Nanobody design against the thyroglobulin type-1 domain of pig IGFBP-2

The target is the thyroglobulin type-1 domain of insulin-like growth factor-binding protein 2 from Sus scrofa. The site consists mostly of loops, with adjoining helices and a little strand, and mixes hydrophobic side chains with polar and charged ones.

Target sequence: RTPCQQELDQVLERISTMRLPDERGPLEHLYSLHIPNCDKHGLYNLKQCKMSLNGQRGECWCVNPNTGKLIQGAPTIRGDPEC

Starting nanobody (VHH) sequence: EVKLVESGGGLVQPGGSLRLSCAASGGTFAVLATGWYRQTPGKQRDLVADIYRGGRTNYGDSVKGRFTISRDNTKNTVYLQMNSLKPEDTAVYYCARVALEQDDGIIHLKLYWGQGTQVTVSS

The predicted pose of the binder on its target:
Amino acid sequence: RTPCQQELDQVLERISTMRLPDERGPLEHLYSLHIPNCDKHGLYNLKQCKMSLNGQRGECWCVNPNTGKLIQGAPTIRGDPEC
Amino acid sequence: EVKLVESGGGLVQPGGSLRLSCAASGGTFAVLATGWYRQTPGKQRDLVADIYRGGRTNYGDSVKGRFTISRDNTKNTVYLQMNSLKPEDTAVYYCARVALEQDDGIIHLKLYWGQGTQVTVSS
Repeated sequence: RTPCQQELDQVLERISTMRLPDERGPLEHLYSLHIPNCDKHGLYNLKQCKMSLNGQRGECWCVNPNTGKLIQGAPTIRGDPEC
Repeated sequence: EVKLVESGGGLVQPGGSLRLSCAASGGTFAVLATGWYRQTPGKQRDLVADIYRGGRTNYGDSVKGRFTISRDNTKNTVYLQMNSLKPEDTAVYYCARVALEQDDGIIHLKLYWGQGTQVTVSS
């Protein structure tokens, strides 16, 4: 398991213990969680984003693909940053 | 894209059994839940049973004790074992899946539906 895949598994385990409602209220709780974006090789995608809400994009930022650490100086924007 | 294909429906006598299968194909980032819903004409879809990523199951009141949901993650398939079938179980049964999808580094929550399989319980 790569570091990104390990982090993903941990977050998904946490989500599996949550109540997944069909009502409006608690879905916003899911959008507050960061779910790591892993590529097909198990590395972090350069662009990490919070989940979209009602079809609208969440905040995105740039990371080191091997470590997942934020690249300082790169913008965190509600949109598509250049990484 | 994910595709869900139901199978196992048909005509059965009251008291009989059927086993429905929901096979998923296509890539997905993560599956959160898979379940079965049923619908009769003119009515809304009702939850029959679902199974969550962590293994928790949930059943509609009218099927508790008679139906069992299970899954085989190696085959990406979810099953509904239906025992002690009654005429009121007659409906189109739909498989549904709640999943996370990744598109260009963005994660989306997606709900997928199968095409449905008819179950008819009649003498």

All structures and binding effects here are computed rather than measured. Numbering is sequential along each chain and follows no antibody scheme. Residues belong to the binder unless marked as the target's. Each mutant is made from the best design so far, called the template, and compared with it.

The first mutant combines Arg53Lys/Gln102Trp/Asp104Arg/Ile107Tyr, one replacement in CDR2 and three in CDR3. The starting nanobody cannot be placed reliably on the target, so the old residues have no assignable contacts. This variant is predicted to keep about the same affinity. Its placement is still uncertain despite two new aromatic rings and a charge reversal, and the starting design remains the template.

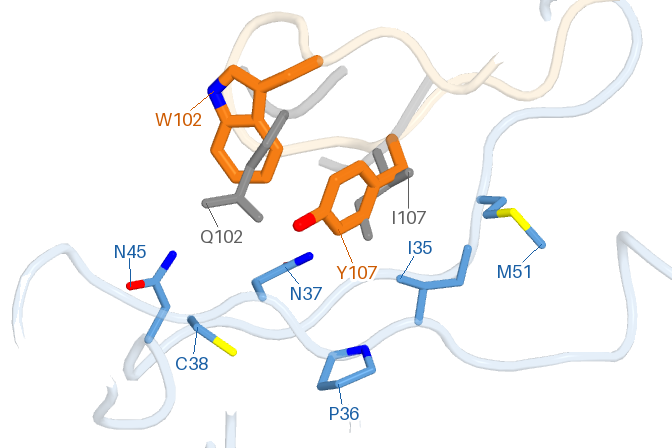
Ile107Tyr and Gln102Trp near target Ile35, Asn37, Cys38 and Met51, with old side chains gray, new ones orange and target residues blue. In every panel, a dashed line is a polar contact in that particular model; some don't hold up in repeat predictions, and the text doesn't count them.

Tyr52Asn/Asn58Tyr exchanges two CDR2 side chains, neither with a defined partner. The exchange appears beneficial to predicted binding and becomes the template. A pose now emerges, in which Asn52 hydrogen bonds to the backbone of target Ser16 and Met18 while Tyr58 lies against target Arg19. A small amide plausibly suits exposed loop backbone, and a ring suits arginine's long side chain, but neither replacement can be credited alone.

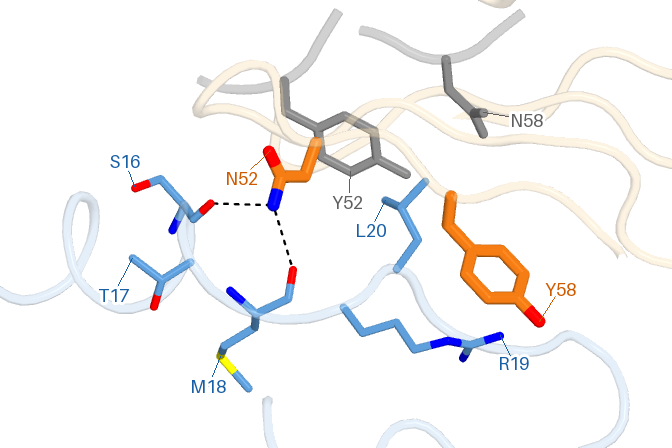
Tyr52Asn and Asn58Tyr beside the target stretch from Ser16 to Leu20.

Gly54Lys/Leu109Glu alters a CDR2 glycine that grazes target Ser16 and a CDR3 leucine resting against target Leu30, Tyr31 and Met51. The prediction places it below the template, and it is dropped. The binder no longer has a reliable pose. Putting a charge against a hydrophobic patch could be costly, though there are no contacts to confirm that explanation.

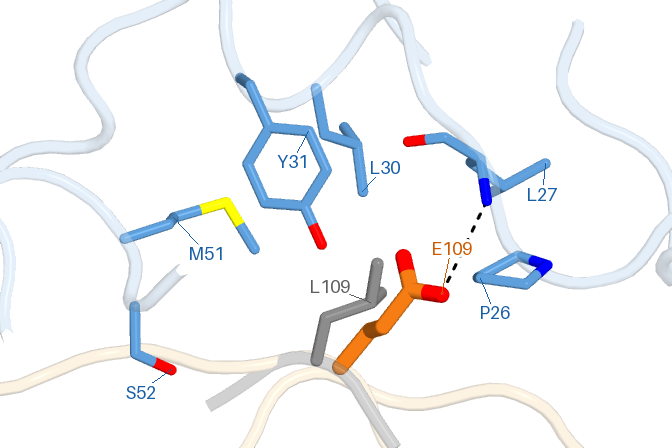
Leu109Glu with target Leu27, Leu30, Tyr31 and Met51.

In Phe29Leu/His108Thr, the original CDR1 phenylalanine contacts target Leu8, and the CDR3 histidine touches and hydrogen bonds to target Ser52. After these replacements, the binder is expected to hold on about as tightly as the template, which is retained. Leu29 has no steady partner, and Thr108 keeps the contact without the bond. The pose shifts, and new interactions, including a hydrogen bond from Tyr58 to target Asp22, may compensate.

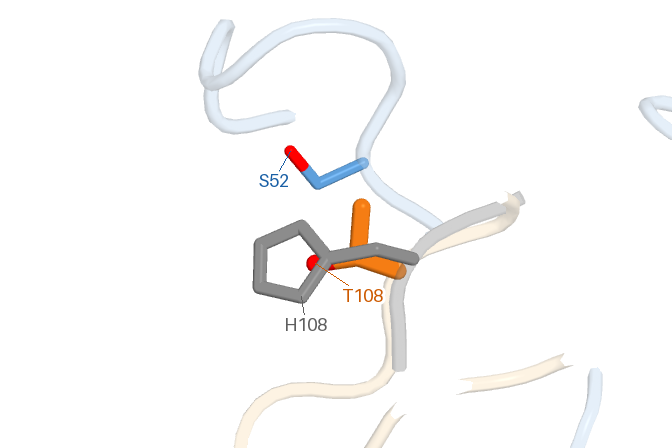
His108Thr beside target Ser52.

Thr34Asp/Arg56Glu puts acids at a CDR1 position with no consistent contact and a CDR2 position that skims target Thr17. The variant is predicted to match the template's affinity and is not kept. Asp34 only brushes target Leu20, and Glu56 stays at the edge of target Thr17. Such marginal positions probably leave room for a change of charge.

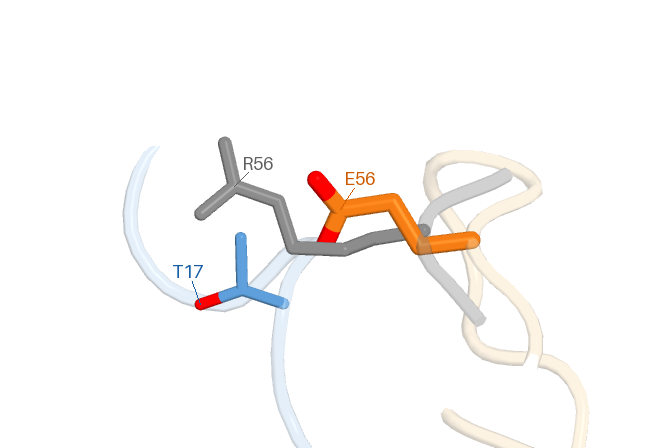
Arg56Glu beside target Thr17.

Tyr58Asp/Gly105Asn replaces the ring on target Arg19 and a CDR3 glycine in light contact with target Asn37 and Asn45. The pair appears inconsequential for modelled binding, so the template stands. Asp58 forms a salt bridge with target Arg19, while Asn105 meets target Asn45 and Lys47 and bonds to the latter's backbone. These gains may be offset by the lost ring and by framework Asp46 approaching the like charge of target Glu23.

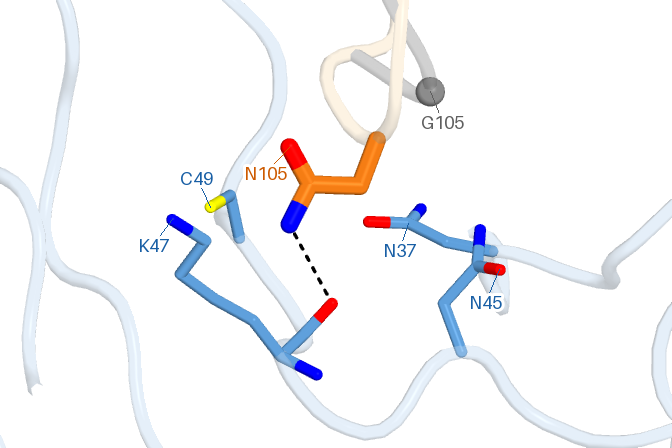
Gly105Asn with target Asn37, Asn45, Lys47 and Cys49.

Val98Ile/Ile106Val enlarges a CDR3 residue that just reaches target Leu30 and shortens one that sits on target Cys49. The calculation puts it probably below the template, and it is set aside. Ile98 now contacts target Leu20, Pro26 and Leu30, and Val106 keeps its partner. However, Phe29, Arg53 and Ile107 lose their packing against target Leu8, Ser16 and Ile35 respectively, so the local gain may cost fit elsewhere.

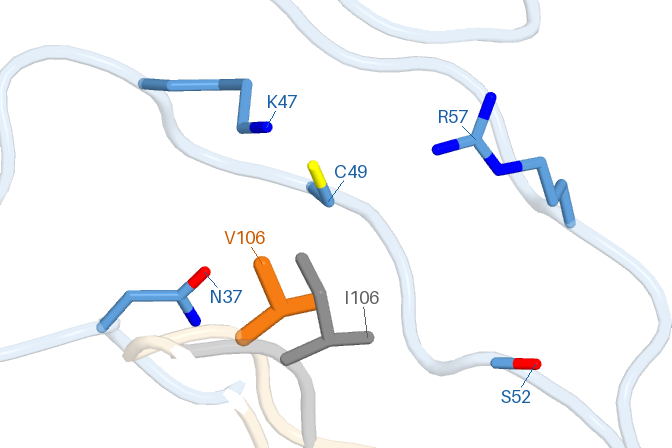
Ile106Val with target Asn37, Cys49, Ser52 and Arg57.

His108Thr/Leu109Pro changes the neighbours that engage target Ser52 and the target patch of Leu30, Tyr31 and Met51. With both in place, the modelled binder holds on more loosely than the template and is discarded. Pro109 contacts target Leu27, Met51 and Ser52, leaving target Leu30 and Tyr31. Since Thr108 is tolerated alongside Leu29, proline is the likelier cause, perhaps because it constrains the loop and has less reach.

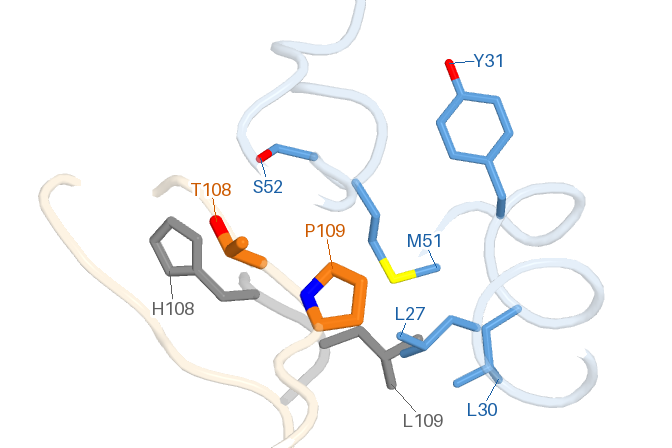
Leu109Pro and His108Thr with target Leu27, Leu30, Tyr31, Met51 and Ser52.

Gly54Lys/Ile106Thr replaces the glycine near target Ser16 and the isoleucine on target Cys49. This variant is expected to retain the template's affinity and is not adopted. In a shifted pose, Lys54 makes a salt bridge with target Glu13 and Thr106 hydrogen bonds to target Arg57, while Asn52 loses its bond to target Met18. New polar pairs must compete with water, which may limit their value.

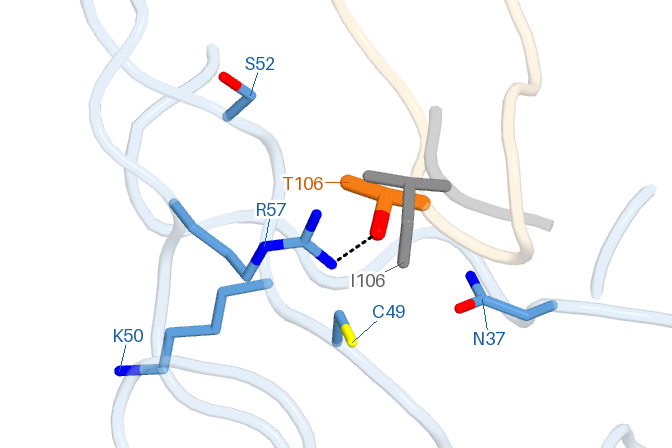
Ile106Thr with target Cys49, Lys50, Ser52 and Arg57.

Gly54Lys/Tyr58Gly introduces the same lysine near target Ser16 and removes the ring from target Arg19. The combination looks neutral for predicted binding, leaving the template unchanged. Lys54 again pairs with target Glu13, whereas Gly58 hardly reaches target Arg19. The effects may cancel, or the ring may simply be dispensable.

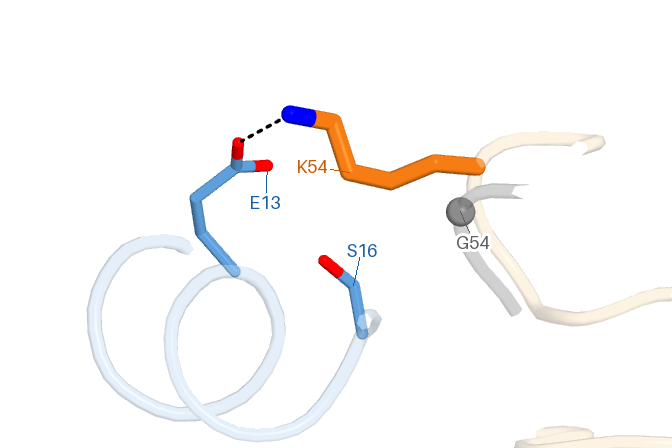
Gly54Lys with target Glu13 and Ser16.

Ala33Leu/Tyr58Trp/Ile106His/His108Tyr spans all three CDRs, at residues touching target Leu20, Arg19, Cys49 and Ser52 respectively. Computed binding is level with the template, which stays. Leu33 spreads over target Met18 to Leu20, His106 hydrogen bonds to target Arg57 and Asp80, and Trp58 and Tyr108 keep the old partners. The pose shifts, and contacts from Phe29, Asn52 and Arg53 are lost, suggesting that the added bulk merely trades one set of interactions for another.

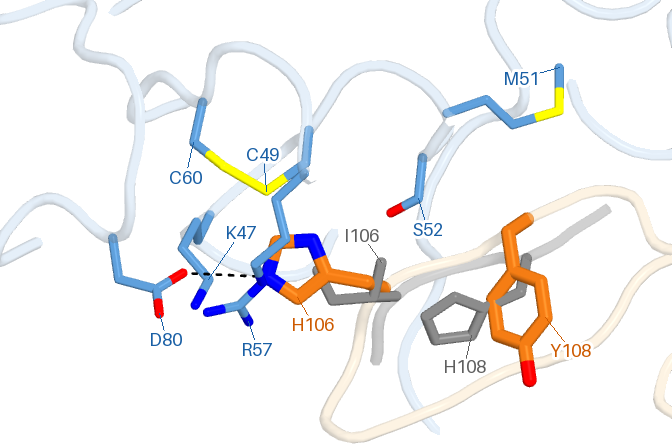
Ile106His and His108Tyr with target Cys49, Ser52, Arg57 and Asp80.

Gly54Lys/Arg56Glu/His108Thr/Leu109Glu changes two residues lightly touching target Ser16 and Thr17, the histidine bonded to target Ser52, and the leucine on the hydrophobic patch. After these replacements, the binder is predicted to hold on more tightly, and this mutant becomes the template. The pose shifts, with Lys54 making a backbone-to-backbone hydrogen bond with target Ser16 and Glu109 resting against target Leu30. Glu56 and Thr108 make only glancing contacts.

In CDR1, Ala30, Leu32 and Ala33 gain packing against target Leu12, Met18 and Arg19, but those contacts also arise in neutral mutants and do not fully explain the gain. Gly54Lys/Leu109Glu is unfavorable as a pair, so its effect seems to depend on Glu56, Thr108 or both.

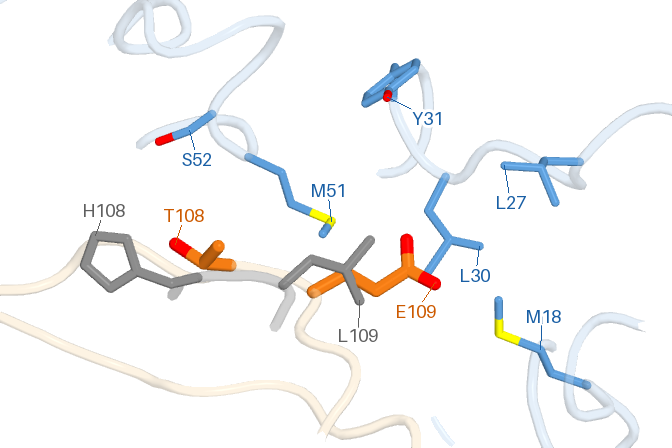
Leu109Glu and His108Thr with target Leu27, Leu30, Tyr31, Met51 and Ser52.

Phe29Leu/Val98Leu replaces residues that, in this template, lie against target Leu8 and Leu20. The pair appears to benefit predicted binding and is carried forward. Leu29 only grazes target Leu8, and Leu98 lightly touches target Met18, Arg19, Leu20 and Leu27. Leucine may fit beside this target loop more comfortably, but such faint contacts offer no clear explanation.

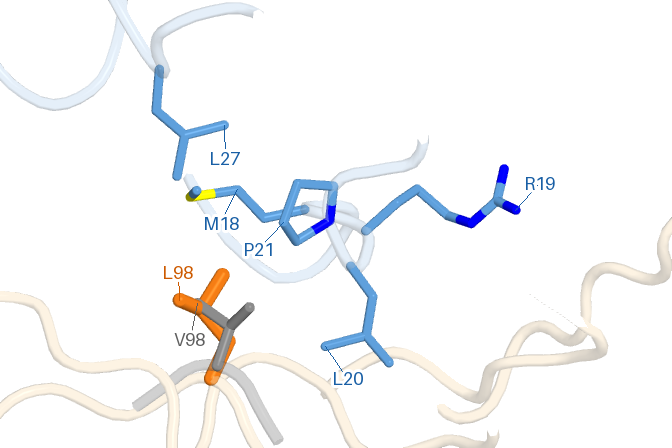
Val98Leu with target Met18, Arg19, Leu20, Pro21 and Leu27.

Asp50Ile/Glu109Ile makes two acidic positions hydrophobic. Asp50 in CDR2 forms a salt bridge with target Arg19 and bonds to the backbone of target Leu20, while Glu109 now contacts target Leu27 and Leu30 and bonds to target Tyr31. The prediction puts this mutant far below the template, and it is rejected. Ile109 still finds the hydrophobic patch, but Ile50 has no stable contact, and the shifted pose loses packing along target Met18 to Leu20. Removing Asp50's polar anchor is the likely cause.

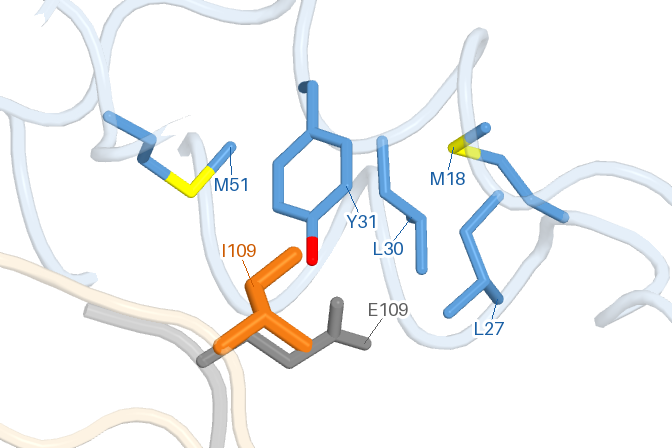
Glu109Ile with target Leu27, Leu30, Tyr31 and Met51.

Gln102Arg/Glu109Met replaces a CDR3 glutamine bonded to the backbone of target Cys38 and the glutamate bonded to target Tyr31. The resulting binder is modelled as holding on about as tightly as the template, which is kept. Arg102 preserves the backbone bond and adds a hydrogen bond to target Asn37. Met109 lies among target Met18, Leu27, Leu30 and Met51, suggesting that position 109 does not need a charge.

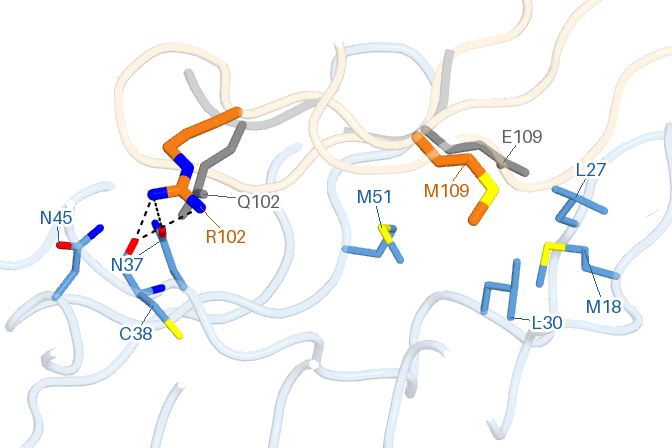
Glu109Met and Gln102Arg with target Met18, Leu27, Leu30, Asn37, Cys38 and Met51.

Asp50Trp/Ile106Asp changes the aspartate at target Arg19 and Leu20 and the isoleucine that now leans on target Arg57. This variant is predicted to lose a great deal of affinity and is dropped. No dependable pose remains. Tryptophan cannot form the salt bridge and may crowd the target loop, consistent with the Asp50Ile mutant, although Asp106 could contribute.

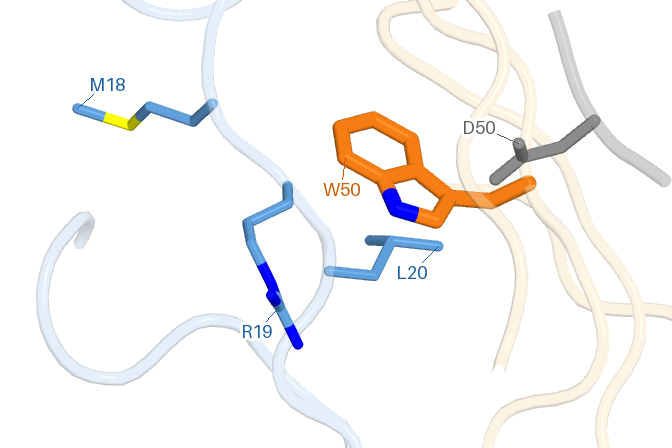
Asp50Trp with target Met18, Arg19 and Leu20.

Ala30Leu/Asn52His/Ile107Asn/Thr108Tyr alters the alanine on target Leu12, the asparagine on target Thr17, the isoleucine among target Ile35, Asn37 and Met51, and the threonine skimming target Met51 and Ser52. The set appears severely detrimental to computed binding and is not kept. The binder cannot be placed with confidence. Crowding at positions 30 and 52, or lost hydrophobic contact at 107, could each be responsible.

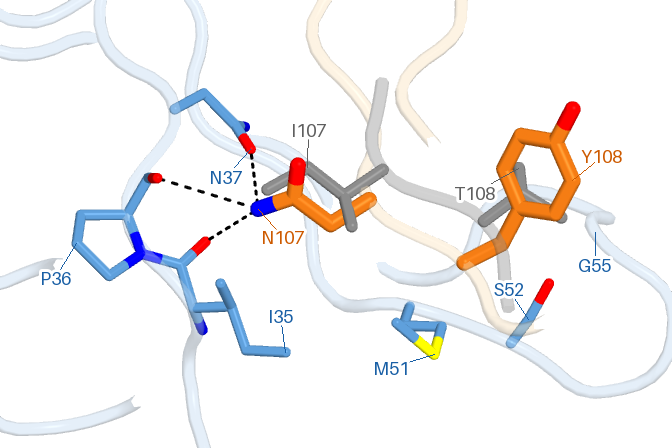
Ile107Asn and Thr108Tyr with target Ile35, Asn37, Met51 and Ser52.

In Leu29Val/Tyr58Gln/Arg97Asn/Ile107Leu, the original Leu29 and CDR3 Arg97 brush target Leu8 and Leu20, Tyr58 rests on target Arg19, and Ile107 meets target Ile35, Asn37 and Met51. Predicted binding falls below the template, which stands. Asn97 loses its light contact, while the others keep their partners and Leu107 adds a backbone bond with target Ser52. The contacts do not account for the decline.

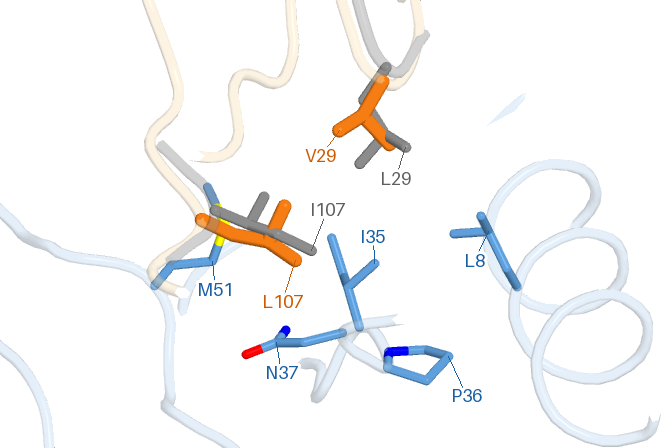
Ile107Leu and Leu29Val with target Leu8, Ile35, Asn37 and Met51.

Ala30Leu/Thr34Val changes two CDR1 residues, one against target Leu12 and one just reaching target Leu20. After these replacements, the binder is expected to hold on far more loosely than the template, and the mutant is rejected. Despite its size, Leu30 only grazes target Leu12 and Ile15, and Val34 stays marginal. Leu32, Arg53 and Leu100 lose packing against target Met18, Leu12 and Ile35 respectively. Leucine may push CDR1 off the target helix, though its effect is not isolated.

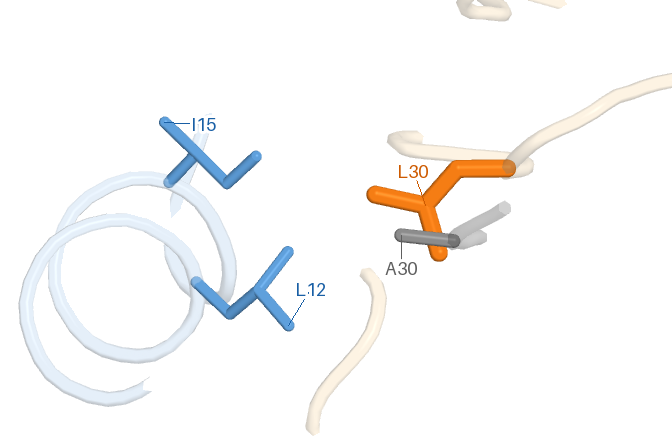
Ala30Leu with target Leu12 and Ile15.

The best design overall carries Phe29Leu/Tyr52Asn/Gly54Lys/Arg56Glu/Asn58Tyr/Val98Leu/His108Thr/Leu109Glu. It is predicted to bind far better than the starting nanobody, with moderate confidence in the modelled interface.

Its sequence is: EVKLVESGGGLVQPGGSLRLSCAASGGTLAVLATGWYRQTPGKQRDLVADINRKGETYYGDSVKGRFTISRDNTKNTVYLQMNSLKPEDTAVYYCARLALEQDDGIITEKLYWGQGTQVTVSS

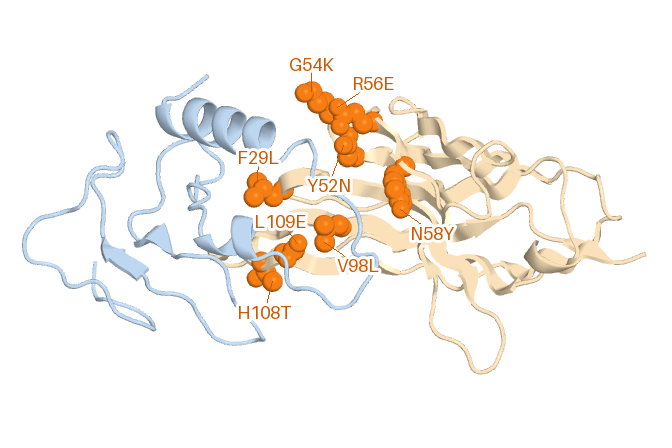
The whole complex, with the target pale blue, the binder pale orange and side chains that differ from the start shown as orange spheres.

The predictions favor a binder that closely follows the target loop from Ser16 to Pro21. Asp50 appears central, offering a short acidic side chain to target Arg19 and the backbone of target Leu20. Leu32, Ala33 and framework Tyr37 and Leu47 supply nonpolar packing around target Met18 and Leu20, and Tyr37 also bonds to the backbone of target Pro21. Asn52 and Tyr58 are favored as a pair, though position 58 accepts varied side chains in combination with other changes. The backbones of Arg53 and Lys54 secure target Ser16, and a small residue at 30 seems to suit target Leu12.

In CDR3, the predictions favor hydrophobic Leu100 and Ile107 against target Ile35, and a hydrogen bond donor at 102 for the backbone of target Cys38. Position 109 suits a long side chain that reaches target Leu27 and Leu30, with glutamate or methionine both accommodated in the final background. The changes to avoid, all inferred from combined replacements, are hydrophobic residues at 50, added bulk at 30, proline at 109 and possibly a polar residue at 107. Extra salt bridges and hydrogen bonds often bring no predicted gain, so each replacement is best judged together with its neighbours and by the contacts it preserves elsewhere.